# Designing a nanobody against a Weeksellaceae exo-alpha-sialidase

Target, exo-alpha-sialidase from Weeksellaceae (possibly a single domain): MPLIVSIGLRLIQISKSTPFILEISYNAGISWEIKFPGSNEVGEFIDIFRRGETIFATTTKGRFRSVDAGQNWMQI

Starting nanobody and first parent, numbered sequentially: EVQLVESGGGVVQPGGSLRLSCAASGFTFSDNILYWYRQAAGIERELIASIDSDGFTDYVDSVKGRFTISRDNSENTMYLQMNSLRAEDTGLYYCASLDPIRYYYGGGGIYWGQGTLVTVSS

Structure prediction before any mutation:
Amino acid sequence: MPLIVSIGLRLIQISKSTPFILEISYNAGISWEIKFPGSNEVGEFIDIFRRGETIFATTTKGRFRSVDAGQNWMQI
Amino acid sequence: EVQLVESGGGVVQPGGSLRLSCAASGFTFSDNILYWYRQAAGIERELIASIDSDGFTDYVDSVKGRFTISRDNSENTMYLQMNSLRAEDTGLYYCASLDPIRYYYGGGGIYWGQGTLVTVSS
Repeated sequence: MPLIVSIGLRLIQISKSTPFILEISYNAGISWEIKFPGSNEVGEFIDIFRRGETIFATTTKGRFRSVDAGQNWMQI
Repeated sequence: EVQLVESGGGVVQPGGSLRLSCAASGFTFSDNILYWYRQAAGIERELIASIDSDGFTDYVDSVKGRFTISRDNSENTMYLQMNSLRAEDTGLYYCASLDPIRYYYGGGGIYWGQGTLVTVSS
């Protein structure tokens, strides 16, 4: 299961230590910043994968999808 | 063992065209995300174009409509077709390749070429 995905010029990855959140790179992995710091509703990320422009995730709270590159998450 | 070699840079007049190539060896090219960067003097490298393993492309606004990234997996080569060149396009152009699985797990997995110089001047 992938822990990093690309969407165009951007990379999105699960952080490598707890808490497992999402980080984004706008420069192909040279530097990273927080994309989604987590929430009680979403929990911590376990895996992510991309289908089209949608990101799917498994987290400690269930399964989620994002249609805006990881900014907002909807439980599925 | 991983090698990326850019070629095709040179001196052109404004409005001209160049085609850059990036030849790869030592890895499975088809699974990687490929990038073009450029660097003008005194400025940090700027990511300008990407093409993923599915062939989806993206560009920064400053080159959109003028530059076209493409890949030929059978030749392990990526290209950048640059049209309508302007003085601000002058710089070193680097190709890069990222294996997302190796990058995440190994801390490496992004590889760079040495750069090819593009000079746009009259």

All structures and outcomes here are computed predictions, and none has been confirmed by experiment.

## The CDR2 salt bridges and CDR3 tyrosines

Round 1. Binder D52 and D54 form salt bridges with target R50, binder F56 rests on target G8, and binder P100 grazes target I4. What does D52→M + D54→E + F56→L + P100→V do?

Prediction: Binding is expected to be far weaker, and the parent stays. No reliable pose emerges. Methionine cannot form a salt bridge, a plausible cost, though no mutation is tested alone.

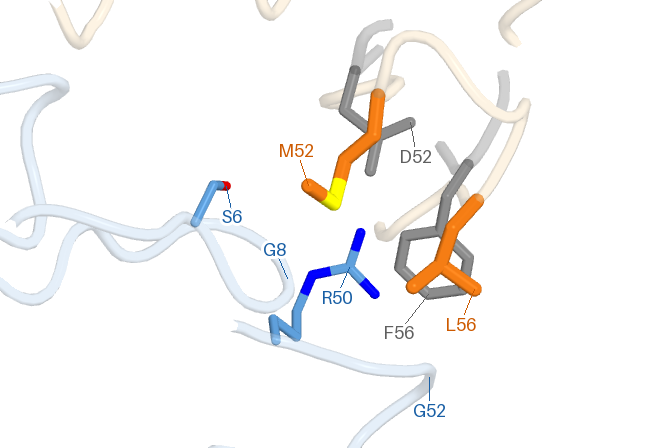
D52→M and F56→L near target G8 and R50, with old side chains gray, new ones orange and target residues blue. Throughout, dashed lines are the polar contacts of just the one model drawn; only those that persist from model to model count as bonds in the text.

Round 2. Binder Y103 lies against target G29 and W32 and hydrogen-bonds to both, while binder I33 touches target S6. How does I33→T + F56→H + P100→M + Y103→F fare?

Prediction: The modelled interface deteriorates sharply, leaving the nanobody's placement uncertain. Phenylalanine keeps the ring but lacks tyrosine's hydroxyl, so lost hydrogen bonding may contribute.

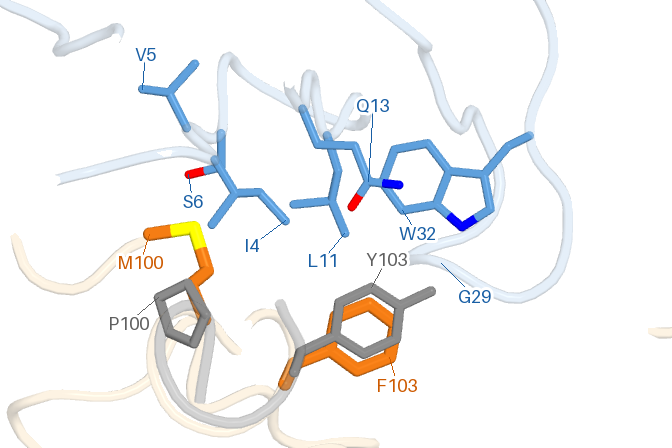
Y103→F and P100→M beside target I4, G29 and W32.

Round 3. Binder Y104 contacts target L3, I4, Q13, I14 and K16, hydrogen-bonding to the last two. Binder I110 touches target A28, while binder R102 has no lasting partner. What follows from D54→G + R102→L + Y104→D + I110→T?

Prediction: The set is predicted to be damaging, and its contacts cannot be assigned. Replacing a broad ring with a small acid and removing a salt bridge to target R50 could both hurt.

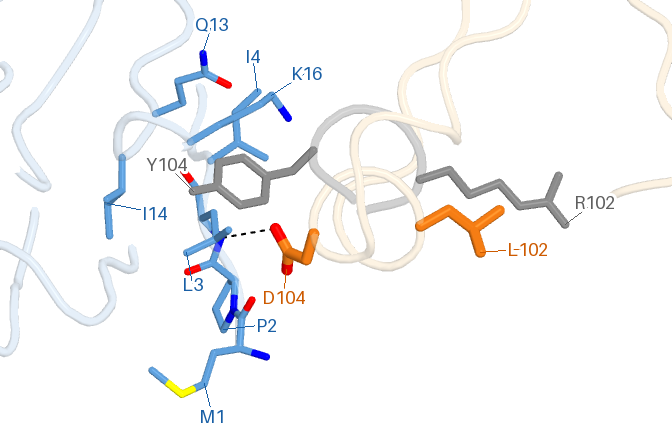
Y104→D and R102→L with target L3, I4, Q13, I14 and K16.

Round 4. Binder L98 only brushes target L11 and A28. What if it changes alongside both of those tyrosines, in I33→P + L98→D + Y103→L + Y104→F?

Prediction: Modelled binding is much weaker, with no dependable pose. Both hydroxyls disappear and a charge arrives near nonpolar target residues, either of which might be costly.

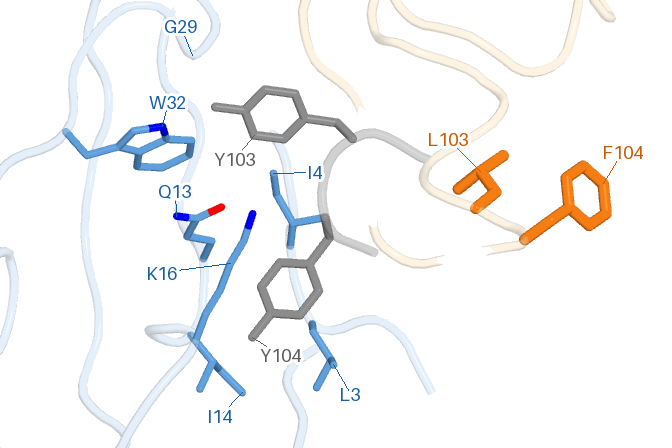
Y104→F and Y103→L, overlaid on the parent's pose, near target I14, K16, G29 and W32.

Round 5. Binder Y104 hydrogen-bonds to the backbone of target I14, and binder I110 sits against target A28. How does Y104→W + I110→D compare?

Prediction: The pair is predicted to be severely damaging, and no clear arrangement is found. Tryptophan may fit the tyrosine's site poorly, or aspartate may be unwelcome beside the target's alanine.

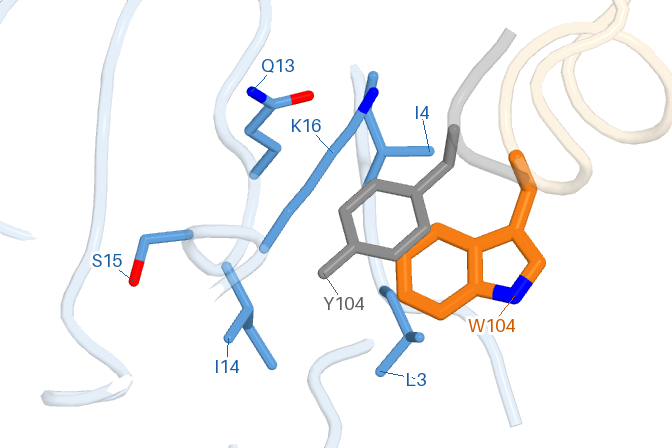
Y104→W, placed on the parent's pose, among target L3, I4, Q13, I14 and K16.

Round 6. Binder D58 contacts target G8 and L9, hydrogen-bonding to the latter's backbone. What comes of I33→Q + D58→F + Y103→F + Y104→W?

Prediction: The modelled interface deteriorates greatly and has no trustworthy pose. Binder positions 103 and 104 stay aromatic, but hydrogen bonds are probably disrupted there and at 58.

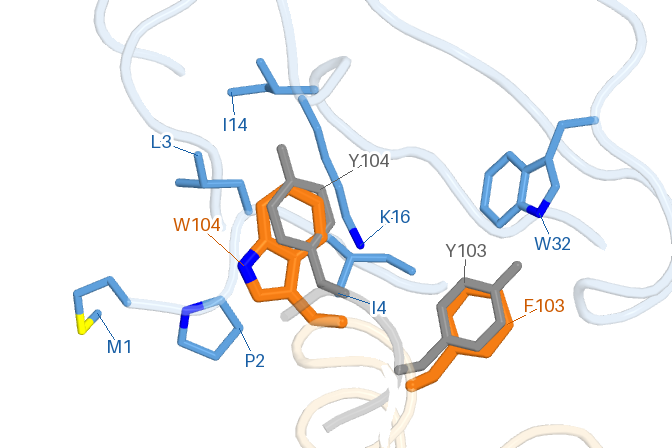
Y104→W and Y103→F near target L3, I4, I14, K16 and W32.

## Around target G8, L11 and A28

Round 7. Binder I33, F56 and I110 meet target S6, G8 and A28 respectively, and binder P100 skims target I4. What is the effect of I33→E + F56→Y + P100→T + I110→T?

Prediction: Computed binding is far weaker, and the contacts are unresolved. Every replacement is more polar, which may erode nonpolar packing.

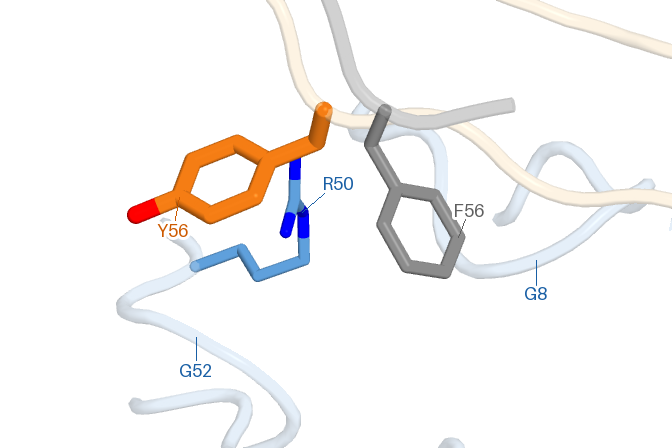
F56→Y beside target G8, R50 and G52.

Round 8. Binder S50 hydrogen-bonds to the backbone of target G8 and touches target L9, while binder L98 has only marginal contacts. What does S50→Y + L98→G bring?

Prediction: It is predicted to be highly damaging, with no settled pose. Tyrosine may be too large for serine's place against the target backbone, and glycine could loosen CDR3.

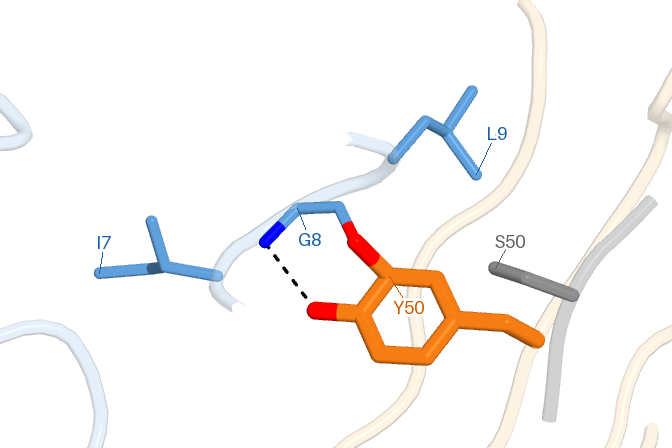
S50→Y next to target I7, G8 and L9.

Round 9. Binder P100 scarcely reaches target I4, and binder I110 leans on target A28. What happens with P100→L + I110→R?

Prediction: The modelled interface improves, and this design becomes the parent. Binder L100 nestles against target I4, V5 and L11, while binder R110 hydrogen-bonds to the backbone of target A28. Binder S50, Y104 and Y105 lose their packing against target L9, I14 and L3 respectively. Leucine probably covers a hydrophobic patch that proline left open, and arginine suits a backbone carbonyl, but their shares of the gain are unknown.

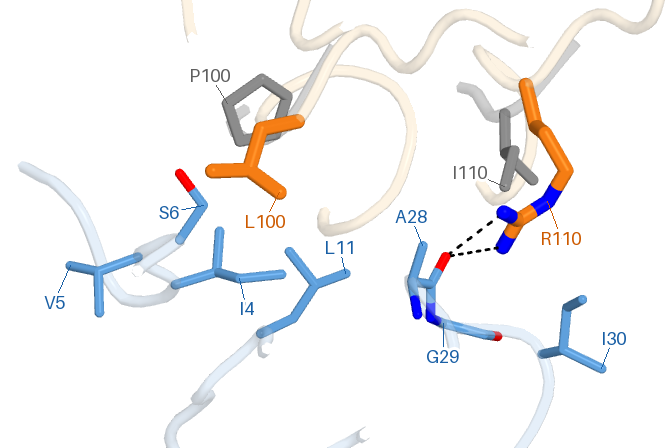
P100→L and I110→R with target I4, V5, L11 and A28.

Round 10. Binder Y35 touches target A28, binder D58 and Y104 bond to the target backbone, and binder Y105 grazes target M1 and L3. How does Y35→F + D58→L + Y104→I + Y105→D perform?

Prediction: Expected binding is much weaker, and the nanobody cannot be placed reliably. Leucine and isoleucine side chains form no hydrogen bonds, which may explain part of the loss.

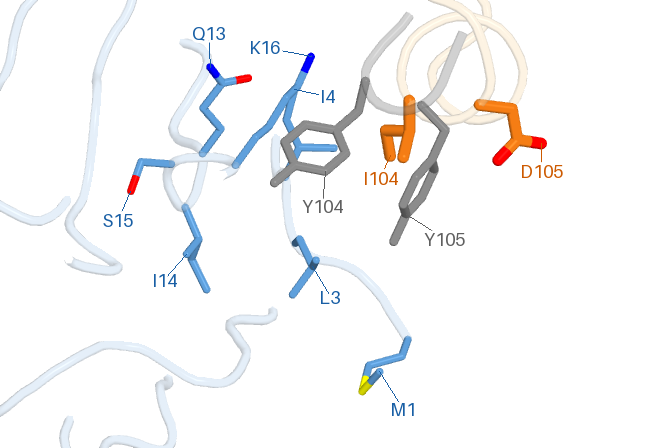
Y104→I and Y105→D, superimposed on the parent's pose, near target M1, L3, I14 and K16.

Round 11. Binder F56 now contacts target G8 and E53, and binder R110 bonds to target A28. What does F56→Y + R110→T change?

Prediction: The pair is predicted to be damaging. Binder Y56 keeps the same partners, but T110 makes no stable contact. The missing arginine hydrogen bond seems the likelier cause, even though binder S50 regains target L9.

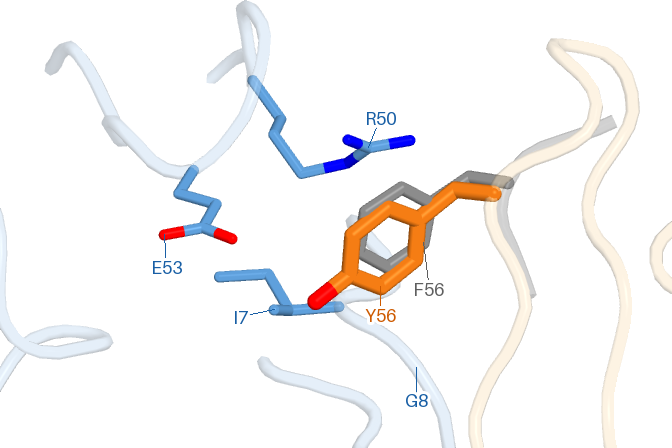
F56→Y among target I7, G8, R50 and E53.

Round 12. Binder D31 has no regular partner, and binder I33 only brushes target S6 and L11. Binder F56 meets target G8 and E53, and binder L98 meets target L11. What results from D31→R + I33→D + F56→M + L98→I?

Prediction: The set is predicted to be advantageous, and all four mutations pass into the parent. Binder D33 hydrogen-bonds to target S6, binder M56 lies against target I7, and binder I98 shifts to target A28. Binder R31 stays unengaged, while the packing lost in round 9 returns. Aspartate plausibly suits the serine hydroxyl and flexible methionine the nonpolar isoleucine, although neither effect is isolated.

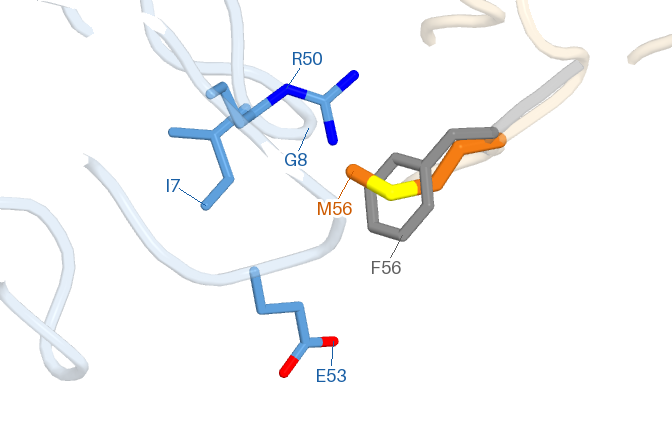
F56→M with target I7, G8, R50 and E53.

Round 13. Binder D33 bonds to target S6, binder I98 and R110 engage target A28, and binder R31 is free. What about R31→T + D33→I + I98→L + R110→T?

Prediction: The modelled interface deteriorates. Binder I33 and L98 touch target S6 and L11 respectively, and neither threonine finds a partner. Binder Y103 gains packing against target G29, but packing against target I30 and I14 is lost. Giving up the hydrogen bonds from binder 33 and 110 is a likely reason.

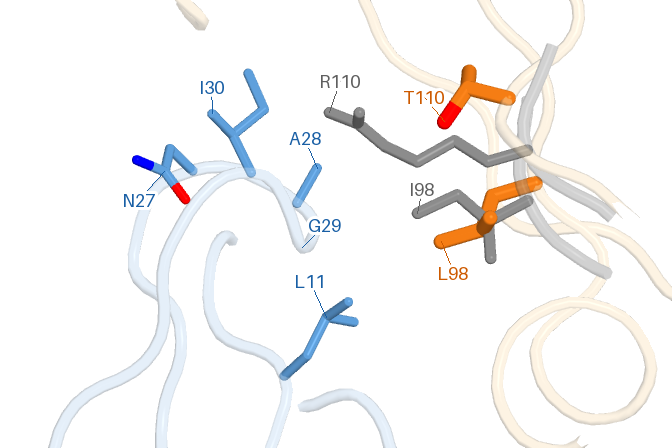
R110→T and I98→L near target L11, A28 and I30.

## CDR3 and the target's N-terminal strands

Round 14. Binder Y104 and Y105 hydrogen-bond to the backbones of target I14 and M1 respectively, and both touch target L3. What does Y104→F + Y105→V do?

Prediction: Computed binding is weaker. Binder F104 retains most neighbours and its backbone bond to target K16, adding target P2 but losing I14. Binder V105 has no lasting contact. The hydroxyls probably help secure this loop, though the lost ring at 105 may also matter.

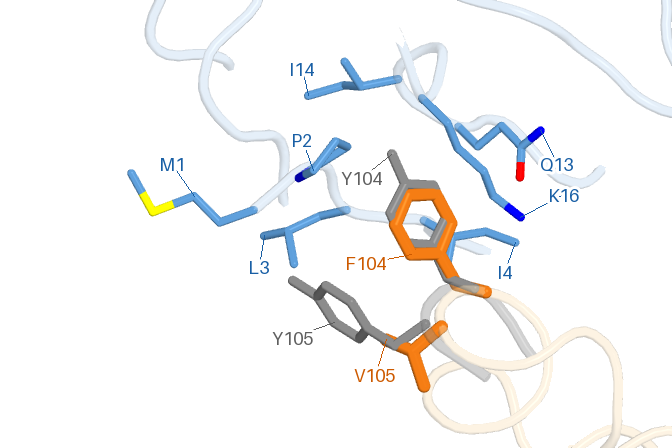
Y104→F and Y105→V beside target M1, P2, L3, I14 and K16.

Round 15. Binder S50 bonds to target G8, binder M56 and I98 touch target I7 and A28 respectively, and binder Y104 spans two target strands. How does S50→Q + M56→F + I98→Y + Y104→V fare?

Prediction: It is predicted to be very damaging, and no credible pose remains. Larger residues at binder 50 and 98 may crowd the interface, while valine probably lacks the reach needed at 104.

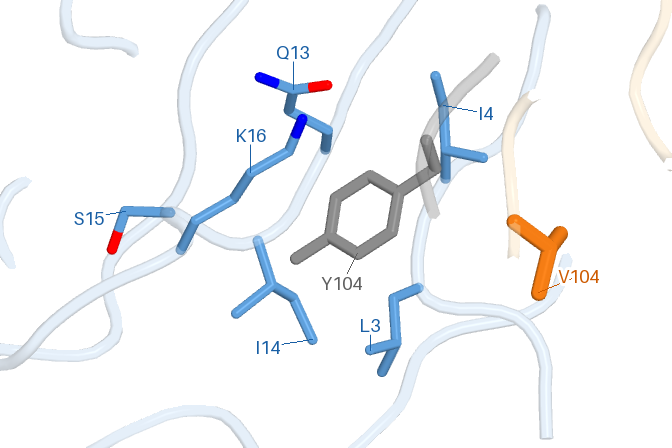
Y104→V, set onto the parent's pose, with target L3, I4, Q13, I14 and K16.

Round 16. Binder S50 sits against target G8 and L9, and binder L100 covers target I4, V5, S6 and L11. What follows from S50→L + L100→V?

Prediction: Modelled binding is far weaker, with the placement undetermined. Leucine adds bulk and removes serine's hydroxyl, and the shorter valine may underfill the hydrophobic patch.

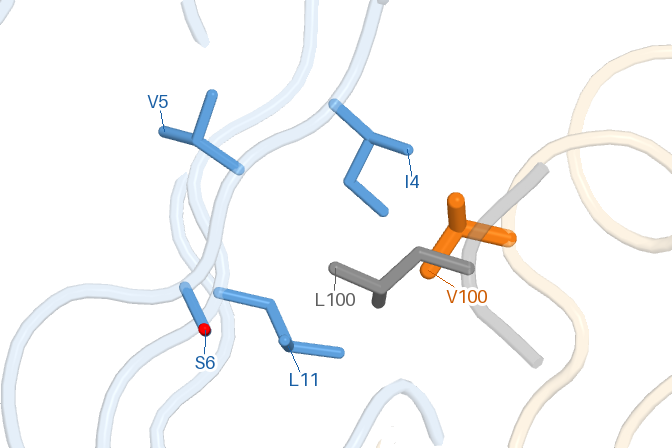
L100→V facing target I4, V5, S6 and L11.

Round 17. Binder D33 bonds to target S6, binder L100 covers the hydrophobic patch, and binder I98 and R110 meet target A28. What comes of D33→I + I98→L + L100→I + R110→I?

Prediction: The modelled interface deteriorates severely. Binder I33 touches target S6 without a hydrogen bond, binder I100 keeps only target I4 and V5, and binder L98 and I110 hardly reach target A28. Binder Y103 trades packing against target I4 for G29, while binder Y37 and Y104 lose packing against target I30 and I14 respectively. Lost hydrogen bonds and thinner packing probably add up.

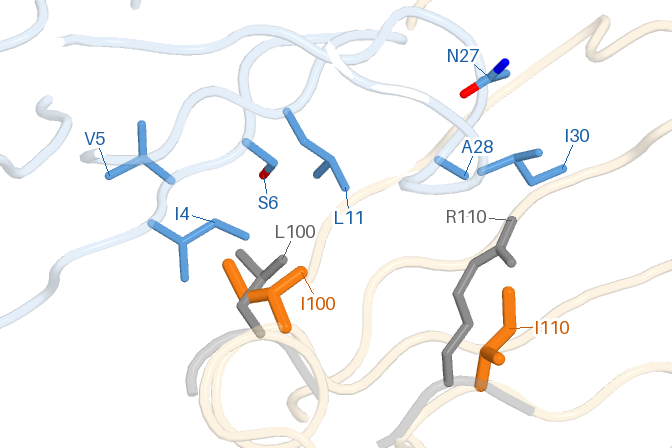
L100→I and R110→I near target I4, V5, L11 and A28.

## The whole interface

The best design comes from round 12 and carries D31→R + I33→D + F56→M + L98→I + P100→L + I110→R. Its predicted binding is far stronger than the starting nanobody's, and its interface is modelled with moderate confidence.

Final sequence: EVQLVESGGGVVQPGGSLRLSCAASGFTFSRNDLYWYRQAAGIERELIASIDSDGMTDYVDSVKGRFTISRDNSENTMYLQMNSLRAEDTGLYYCASIDLIRYYYGGGGRYWGQGTLVTVSS

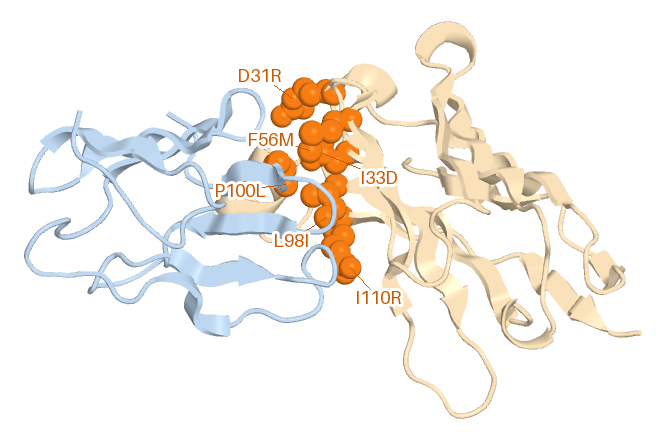
The final complex, with the target pale blue, the binder pale orange and side chains that differ from the start as orange spheres.

In CDR3, the predictions favor leucine at 100 over target I4, V5 and L11, with isoleucine at 98 and a hydrogen-bonding arginine at 110 beside target A28. They also favor tyrosines at binder 103 to 105, which combine packing with hydrogen bonds.

Elsewhere, the favored binder has aspartate at 33 for target S6 and methionine at 56 for target I7. It keeps D52 and D54 opposite target R50, and S50 and D58 along the backbone of target G8 and L9. Binder Y35, Y37, L47 and W112 support the target loop from N27 to I30.

The predictions discourage bulk at binder 50, replacing the CDR3 tyrosines, β-branched residues at 100, and surrendering the hydrogen bonds at 33 and 110. Because the mutations always come in groups, each single-position preference remains an inference.